# Side-chain replacements in a nanobody against a Maricaulis RelE/ParE toxin

The target was a RelE/ParE family toxin from a type II toxin-antitoxin system of Maricaulis.

Target sequence: MSRPLVQQKAADADLLAAVDYYVLEAGEPVALRFVEAFGAACNHIAEWPETGSSRFGADLGLPGLRHWRIEGFPYAVFYIAHADQIDIWRVLHLGSDIPAWMIDP

The site was mostly helical, with a hydrophobic middle, acidic residues around it and a piece of strand at one edge. The binder was a nanobody of 116 residues, numbered here sequentially and not by an antibody scheme.

Starting nanobody: QVQLQESGGGLVQPGGSLRLSCAASGDISGILAVGWYRQSPGKQRELVATILFTGRTIHVYSVKGRFTISRENAKNAWYLQMNSLKPEDTGVYYCHAFSNINGRSWGQGTQVTVSS

Computed backbone of the complex, before any changes:
Amino acid sequence: MSRPLVQQKAADADLLAAVDYYVLEAGEPVALRFVEAFGAACNHIAEWPETGSSRFGADLGLPGLRHWRIEGFPYAVFYIAHADQIDIWRVLHLGSDIPAWMIDP
Amino acid sequence: QVQLQESGGGLVQPGGSLRLSCAASGDISGILAVGWYRQSPGKQRELVATILFTGRTIHVYSVKGRFTISRENAKNAWYLQMNSLKPEDTGVYYCHAFSNINGRSWGQGTQVTVSS
């Protein structure tokens, strides 16, 4: 049984920016693949929330923070799984300063 | 889950037009993309056009300039305007939605026949 996913406003903005980037730099077919890969990552997170990496959580003061890579792209979905829902927190490029983006978007 | 209902298919002469509609119901909040796929007998479904949650559209080369995908947010409905139809456009057209909450959903399909 999957908990509902709740997407935060910052994650909405992250996703929109990434899609616009791929439309401009690589074309709409690549942007579609990105959107599909993002959705697949979310589906995985909903089913297997404990498999994401917890690398950043303690250092950022965000217990339970995990991330799951968007396959085929240098982005990951950052999330926190609660008892009754899963919060999609951010969608960040893995080459970015993750601690800075989580605190200061 | 998401339920999808297609309409608007039919028989048309080459050069004619049809407008396909896809109405969505159920849990639509996570929809990232809605598109149209078509299937000729004995072949796999192939993408025709899709519209992303951003409003950006993608059309395959063979239909670009002839088909236009659009959406009407107030009605949770998507449309495929098909102009300058050719016999090779004949097939069953399926509405397809991709959701980060509900995965992939397919409509039952609507037949489009372009007869010479």
């Amino acid at each position: 049984m999957s908990r509902p996913l709740v997407q935060q406003k910052a994650a909405d903005a992250d996703l929109l920016a990434a899609v616009d980037y791929y439309v401009l730099e690589a074309g709409e077919p690549v942007a579609l693949r990105f959107v599909e890969a993002f959705g697949a990552a979310c589906n995985h997170i909903a089913e297997w929330p404990e498999t994401g990496s917890s690398r950043f959580g303690a250092d950022l003061g965000l217990p339970g923070l995990r991330h799951w890579r968007i396959e085929g792209f240098p982005y990951a979905v950052f999330y926190i799984a609660h008892a009754d829902q899963i919060d999609i927190w951010r969608v960040l490029h893995l080459g970015s300063d993750i601690p800075a983006w989580m605190i200061d978007p | 889950q998401v339920q999808l209902q297609e309409s608007g298919g039919g028989l048309v002469q080459p050069g004619g037009s049809l407008r396909l509609s896809c109405a969505a119901s159920g849990d639509i909040s996570g929809i990232l993309a809605v598109g149209w796929y078509r299937q000729s007998p004995g072949k796999q479904r192939e993408l025709v056009a899709t519209i992303l949650f951003t409003g950006r559209t993608i059309h395959v080369y063979s239909v670009k300039g002839r088909f236009t995908i659009s959406r009407e947010n107030a009605k949770n409905a998507w449309y495929l305007q098909m102009n300058s139809l050719k016999p090779e456009d004949t097939g069953v057209y399926y509405c397809h939605a991709f959701s980060n909450i509900n995965g992939r959903s397919w409509g039952q399909g609507t037949q489009v026949t372009v007869s010479s």

The structures and all effects on binding came from prediction, so they are plausible estimates and not measurements.

In the starting model, binder L32 in CDR1 rested on target V35 and F38. In CDR2, T50 lay against the target's own L32, L52 against target V35, F53 against target L15, and T54 against target L16 and V19. Binder R56 paired with target D20 and leaned on target V23, while binder I58 covered target E28 and L32. From CDR3, F98 lay over target E36 and G39, N100 reached target Q7 and C42, and R104 formed a salt bridge with target E36. Each variant was made from, and compared with, the best design so far, called the reference.

## N100V and R104G

The first variant combined N100V and R104G in CDR3, and the modelled interface deteriorated. N100 had hydrogen-bonded to target Q7 and touched target C42, and R104 had paired with target E36. Valine has no polar side-chain group and glycine no side chain, so neither could preserve the polar interactions. The variant could not be placed reliably on the toxin, and the loss could not be assigned to either replacement alone.

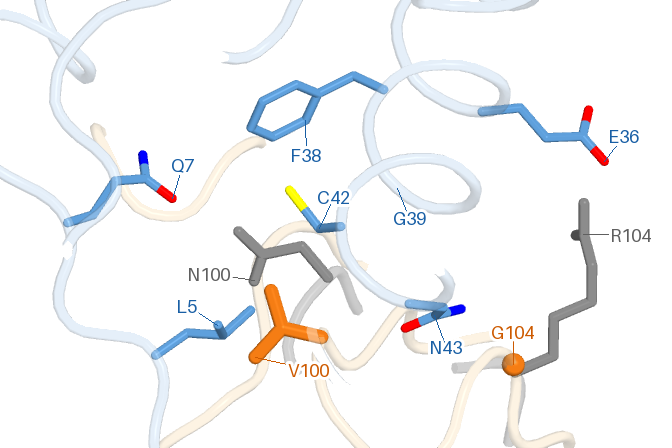
N100V and R104G near target Q7, E36 and C42, with old side chains in gray, new ones in orange and target residues in blue. Only one of the repeated predictions is pictured each time, with dashes for its possible hydrogen bonds; the description keeps to bonds found in a majority of the models.

## I58H

With I58H in CDR2, the modelled interface deteriorated. Isoleucine had lain against target E28 and L32, whereas the histidine variant had no dependable binding pose. A flat, polar ring was probably a poor substitute for an aliphatic branch beside the target leucine.

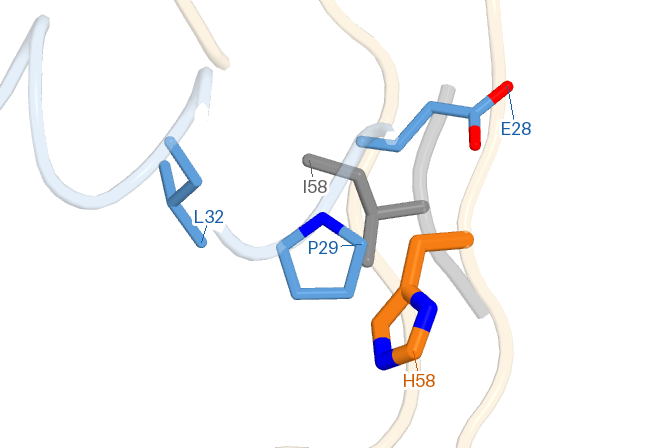
I58H beside target E28, P29 and L32.

## N100F

The CDR3 replacement N100F made the modelled interface deteriorate. Phenylalanine could in principle have covered target C42, but it could not inherit the asparagine's hydrogen bond to target Q7. The docking was uncertain, so a need for a polar group here was only an inference, though it also fitted the earlier valine.

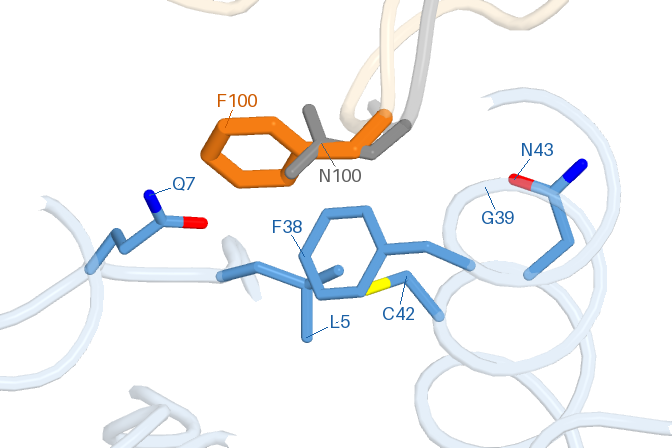
N100F among target Q7, F38, C42 and N43.

## R104H

When R104H was tried alone in CDR3, the modelled interface deteriorated. Histidine is shorter than arginine and mostly uncharged, making it unlikely to sustain the salt bridge to target E36. That may have mattered with the rest of the loop unchanged, but without a trustworthy pose the result did not establish that the bridge was required.

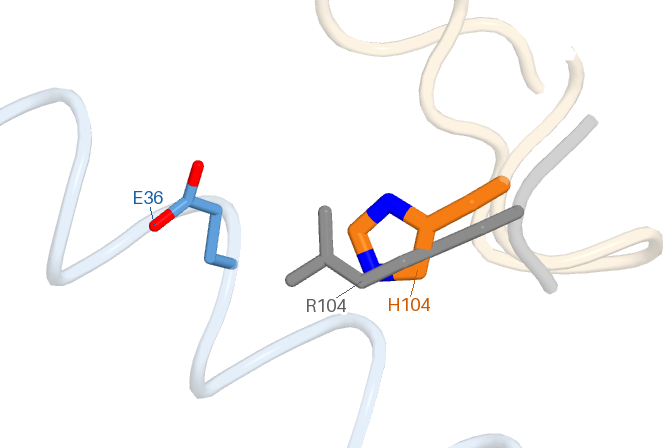
R104H with target E36.

## R56M and R104Y

Pairing R56M in CDR2 with R104Y in CDR3 caused the modelled interface to deteriorate. The arginines had formed salt bridges with target D20 and E36, respectively. Methionine might have mimicked the stem of R56 against target V23, but neither new residue carried a charge. No convincing complex emerged, and the effects of the two replacements could not be separated.

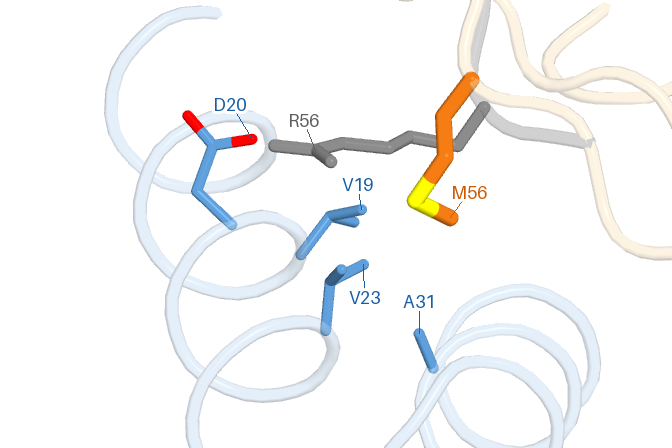
R56M near target V19, D20 and V23.

## N100K

With N100K in CDR3, the modelled interface improved. Lysine kept both the hydrogen bond to target Q7 and the packing against target C42, so these contacts did not by themselves explain the gain. Unlike valine or phenylalanine, it offers a hydrogen-bond donor, and its flexible hydrocarbon stem may have presented that donor more comfortably than asparagine could. This variant became the reference.

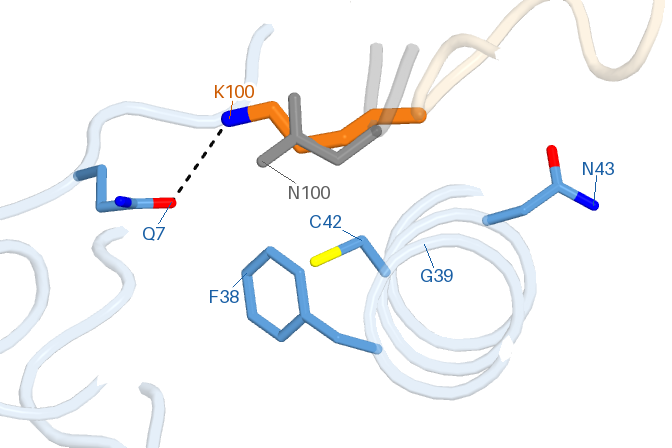
N100K among target Q7, F38, C42 and N43.

## T50F

The modelled interface deteriorated sharply with T50F in CDR2. The small threonine had sat against target L32, and the phenylalanine variant found no reliable orientation. Although a leucine neighbour suits a hydrophobic group, there was probably too little room for a whole ring.

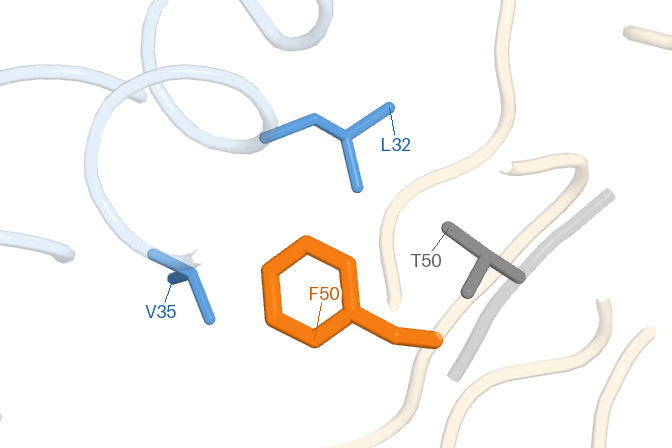
T50F beside target L32 and V35.

## F53H

F53H, also in CDR2, produced a large deterioration of the modelled interface. In the reference, the phenylalanine touched target L15 and V35. Histidine kept a ring but brought polar nitrogens, which would presumably be costly to bury between such apolar partners. Its actual placement remained uncertain.

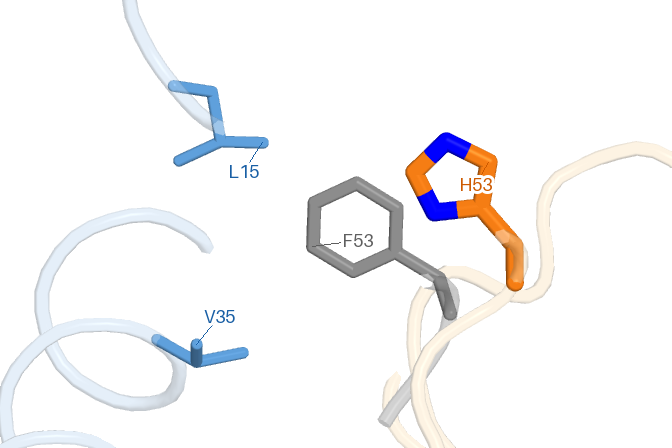
F53H with target L15 and V35.

## F98Q

After the CDR3 replacement F98Q, the modelled interface deteriorated. Phenylalanine had covered target E36 and G39, but glutamine reached only E36. Elsewhere, a salt bridge between binder K64 and target E28 disappeared. Glycine leaves a helix surface exposed, and a polar amide may have covered this stretch less well than a hydrophobic group, although the distant loss could also have contributed.

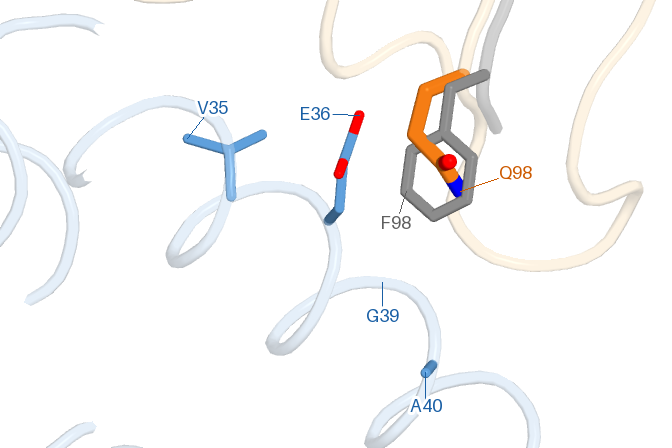
F98Q over target V35, E36, G39 and A40.

## I58H in the K100 background

I58H was tried again, now on the reference carrying K100, and the modelled interface deteriorated severely. As before, isoleucine had contacted target E28 and L32, and the histidine variant could not be docked with confidence. The same direction in both backgrounds supported a preference for an aliphatic residue here.

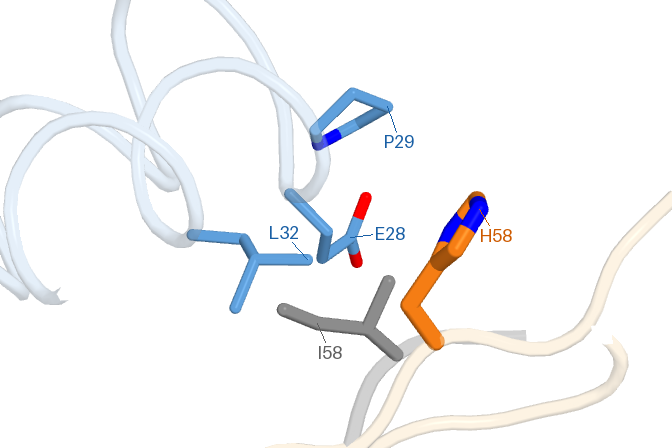
I58H near target E28, P29 and L32.

## T54I

The next variant carried T54I in CDR2, and its modelled interface deteriorated. Isoleucine touched target L16, just as threonine did in the reference. Binder L52 gained contact with target V19, while binder K64 lost its salt bridge to target E28. The larger side chain thus found no new partner of its own, and may have nudged the nanobody into a less favorable seat.

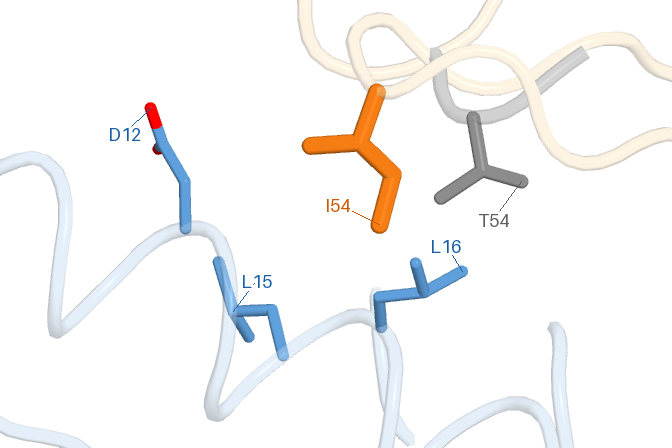
T54I beside target D12, L15 and L16.

## F98L and I101D

When F98L and I101D were combined in CDR3, the modelled interface deteriorated. Leucine kept the contact with target E36 but exchanged target G39 for V35. Binder I101 had rested on L5 of the target strand, whereas aspartate only grazed target L5 and N43. Putting a carboxylate beside a leucine was a plausible cost, but neither replacement was tested alone.

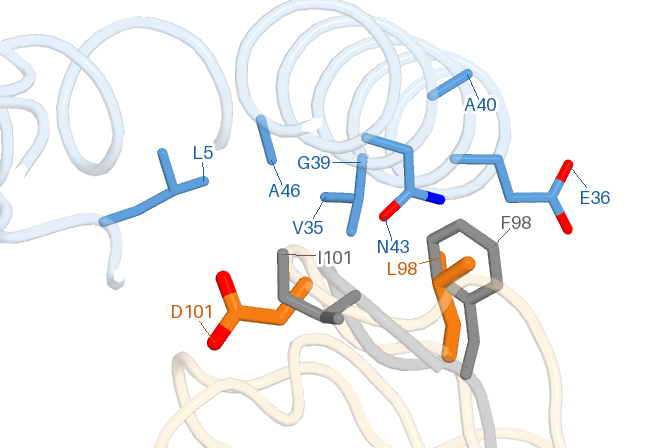
F98L and I101D with target L5, V35, E36, G39 and N43.

## L32V

The binder replacement L32V in CDR1 made the modelled interface deteriorate markedly. Leucine had reached target V35 and F38, about a helical turn apart. Valine is hydrophobic too, but it is shorter and branches next to the backbone, so it perhaps could not fill that space. The prediction gave no firm pose in which to check this.

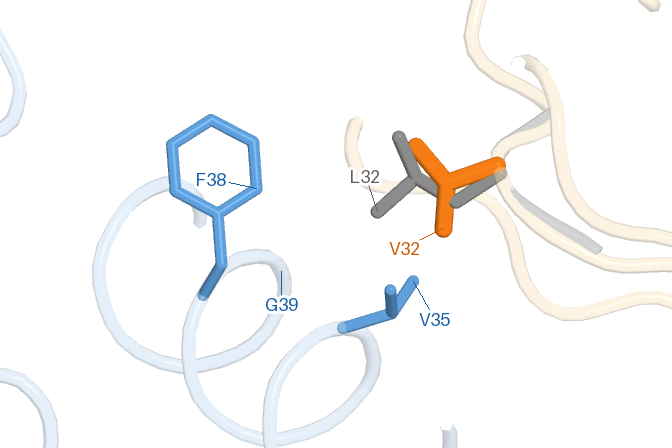
Binder L32V, laid onto the earlier design's pose, near target V35, F38 and G39.

## I58Y

A steep deterioration of the modelled interface followed I58Y in CDR2. The isoleucine's packing against target E28 and L32 gave way to an uncertain complex. Together with the histidine variants, this suggested that rings fitted here less well than a compact aliphatic group.

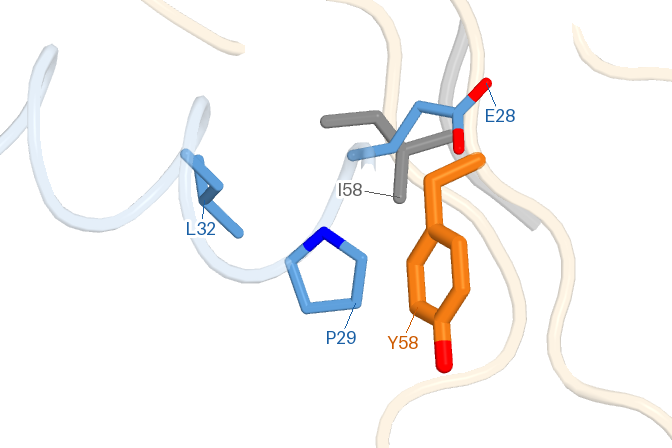
I58Y beside target E28, P29 and L32.

## L32I and T57N

With binder L32I in CDR1 and T57N in CDR2, the modelled interface deteriorated greatly. The leucine had been seated on target V35 and F38, while T57 had only brushed target E28, and the variant had no credible placement. Isoleucine shares valine's branching near the backbone, so a shape mismatch would fit both results at this position, but T57N could not be ruled out as a cause.

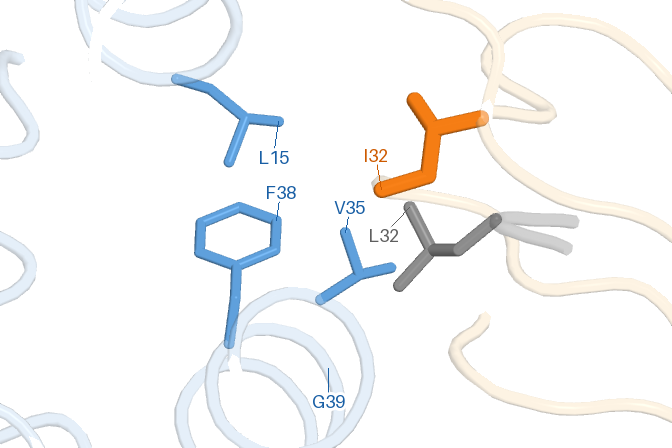
Binder L32I among target L15, V35, F38 and G39.

## T54V

With T54V in CDR2, the modelled interface improved greatly. Threonine had touched target L16, whereas valine lay against target L15, V19 and V35. Its neighbours rearranged as well. Binder L52 gained target L32, R56 shifted from target V23 to L16, I58 moved from target E28 to V23, and F53 lost target L15.

Valine is nearly the shape of threonine, with a methyl in place of the hydroxyl. It probably let this position settle into the hydrophobic patch without the extra carbon that isoleucine had brought. The variant, carrying V54 and K100, became the reference.

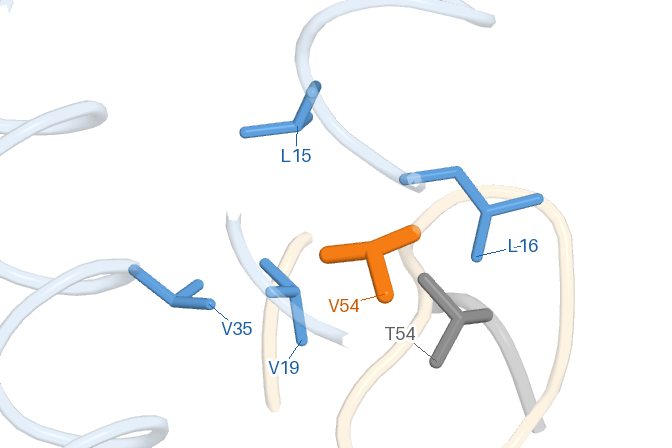
T54V among target L15, L16, V19 and V35.

## F98I and R104D

Combining F98I and R104D in CDR3 improved the modelled interface. Isoleucine stayed against target E36 but no longer covered target G39. Aspartate gave up the arginine's salt bridge to target E36 and made no persistent contact with the toxin. A backbone hydrogen bond to target N43 was lost at binder K100 and gained at binder G103.

These contacts did not readily explain the gain, though the exchange suggested that the loop had resettled. Neither replacement could be credited alone, but the salt bridge and the G39 contact were evidently dispensable in this setting. Both replacements were kept.

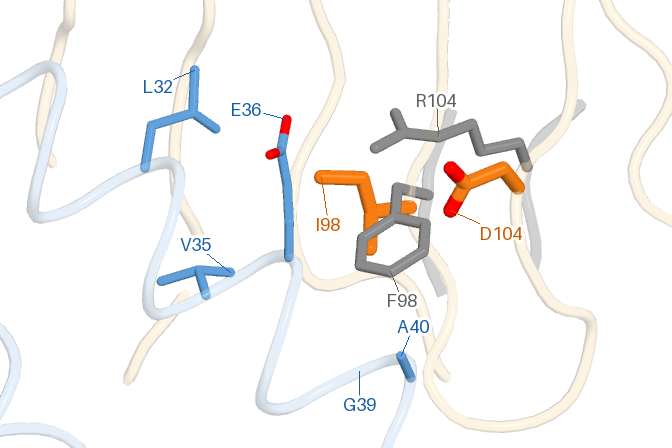
F98I and R104D near target L32, V35, E36 and G39.

## The resulting design

The best design carried T54V, F98I, N100K and R104D. Its modelled interface was greatly improved over the start and was predicted with confidence.

Final nanobody: QVQLQESGGGLVQPGGSLRLSCAASGDISGILAVGWYRQSPGKQRELVATILFVGRTIHVYSVKGRFTISRENAKNAWYLQMNSLKPEDTGVYYCHAISKINGDSWGQGTQVTVSS

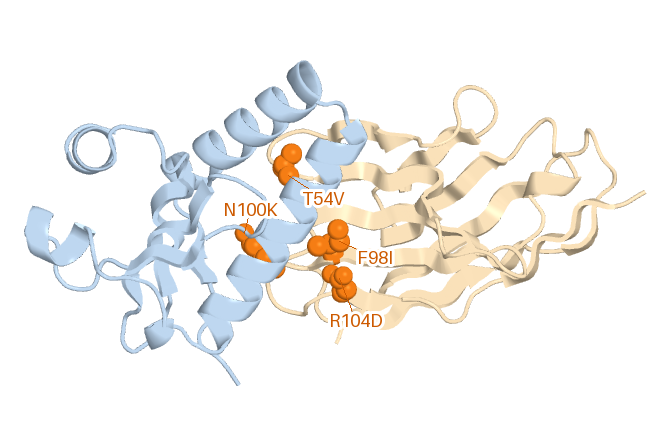
The whole final complex, with the target in pale blue, the binder in pale orange and side chains that differ from the start as orange spheres.

## What the target wants from a binder

The predictions favored closely sized, mostly hydrophobic side chains over the toxin's helices. These were leucine at binder position 32 against target V35 and F38, valine at 54 against target L15 and V19, and isoleucine at 58 against target V23. Binder L47, L52 and the small T50 gathered around target L32. Phenylalanine was preferred to histidine at binder position 53, although this was tested before its contacts shifted.

Around that core, the favored design paired binder R56 with target D20 and offered a flexible donor, K100, to target Q7. Binder Y37 hydrogen-bonded to target E36, with the hydrophobic binder I98 lying against the same glutamate. Binder S99 and G103 made backbone hydrogen bonds to target N43, binder I101 covered target L5, and binder V60 touched target E28. Most of these peripheral contacts were never tested individually.

On the binder, the predictions argued against rings at 50 and 58, a shorter side chain at 32, anything as large as isoleucine at 54, glutamine at 98 and purely apolar residues at 100. Giving up R104 was favored only as R104D together with F98I, so those replacements are best treated as a pair.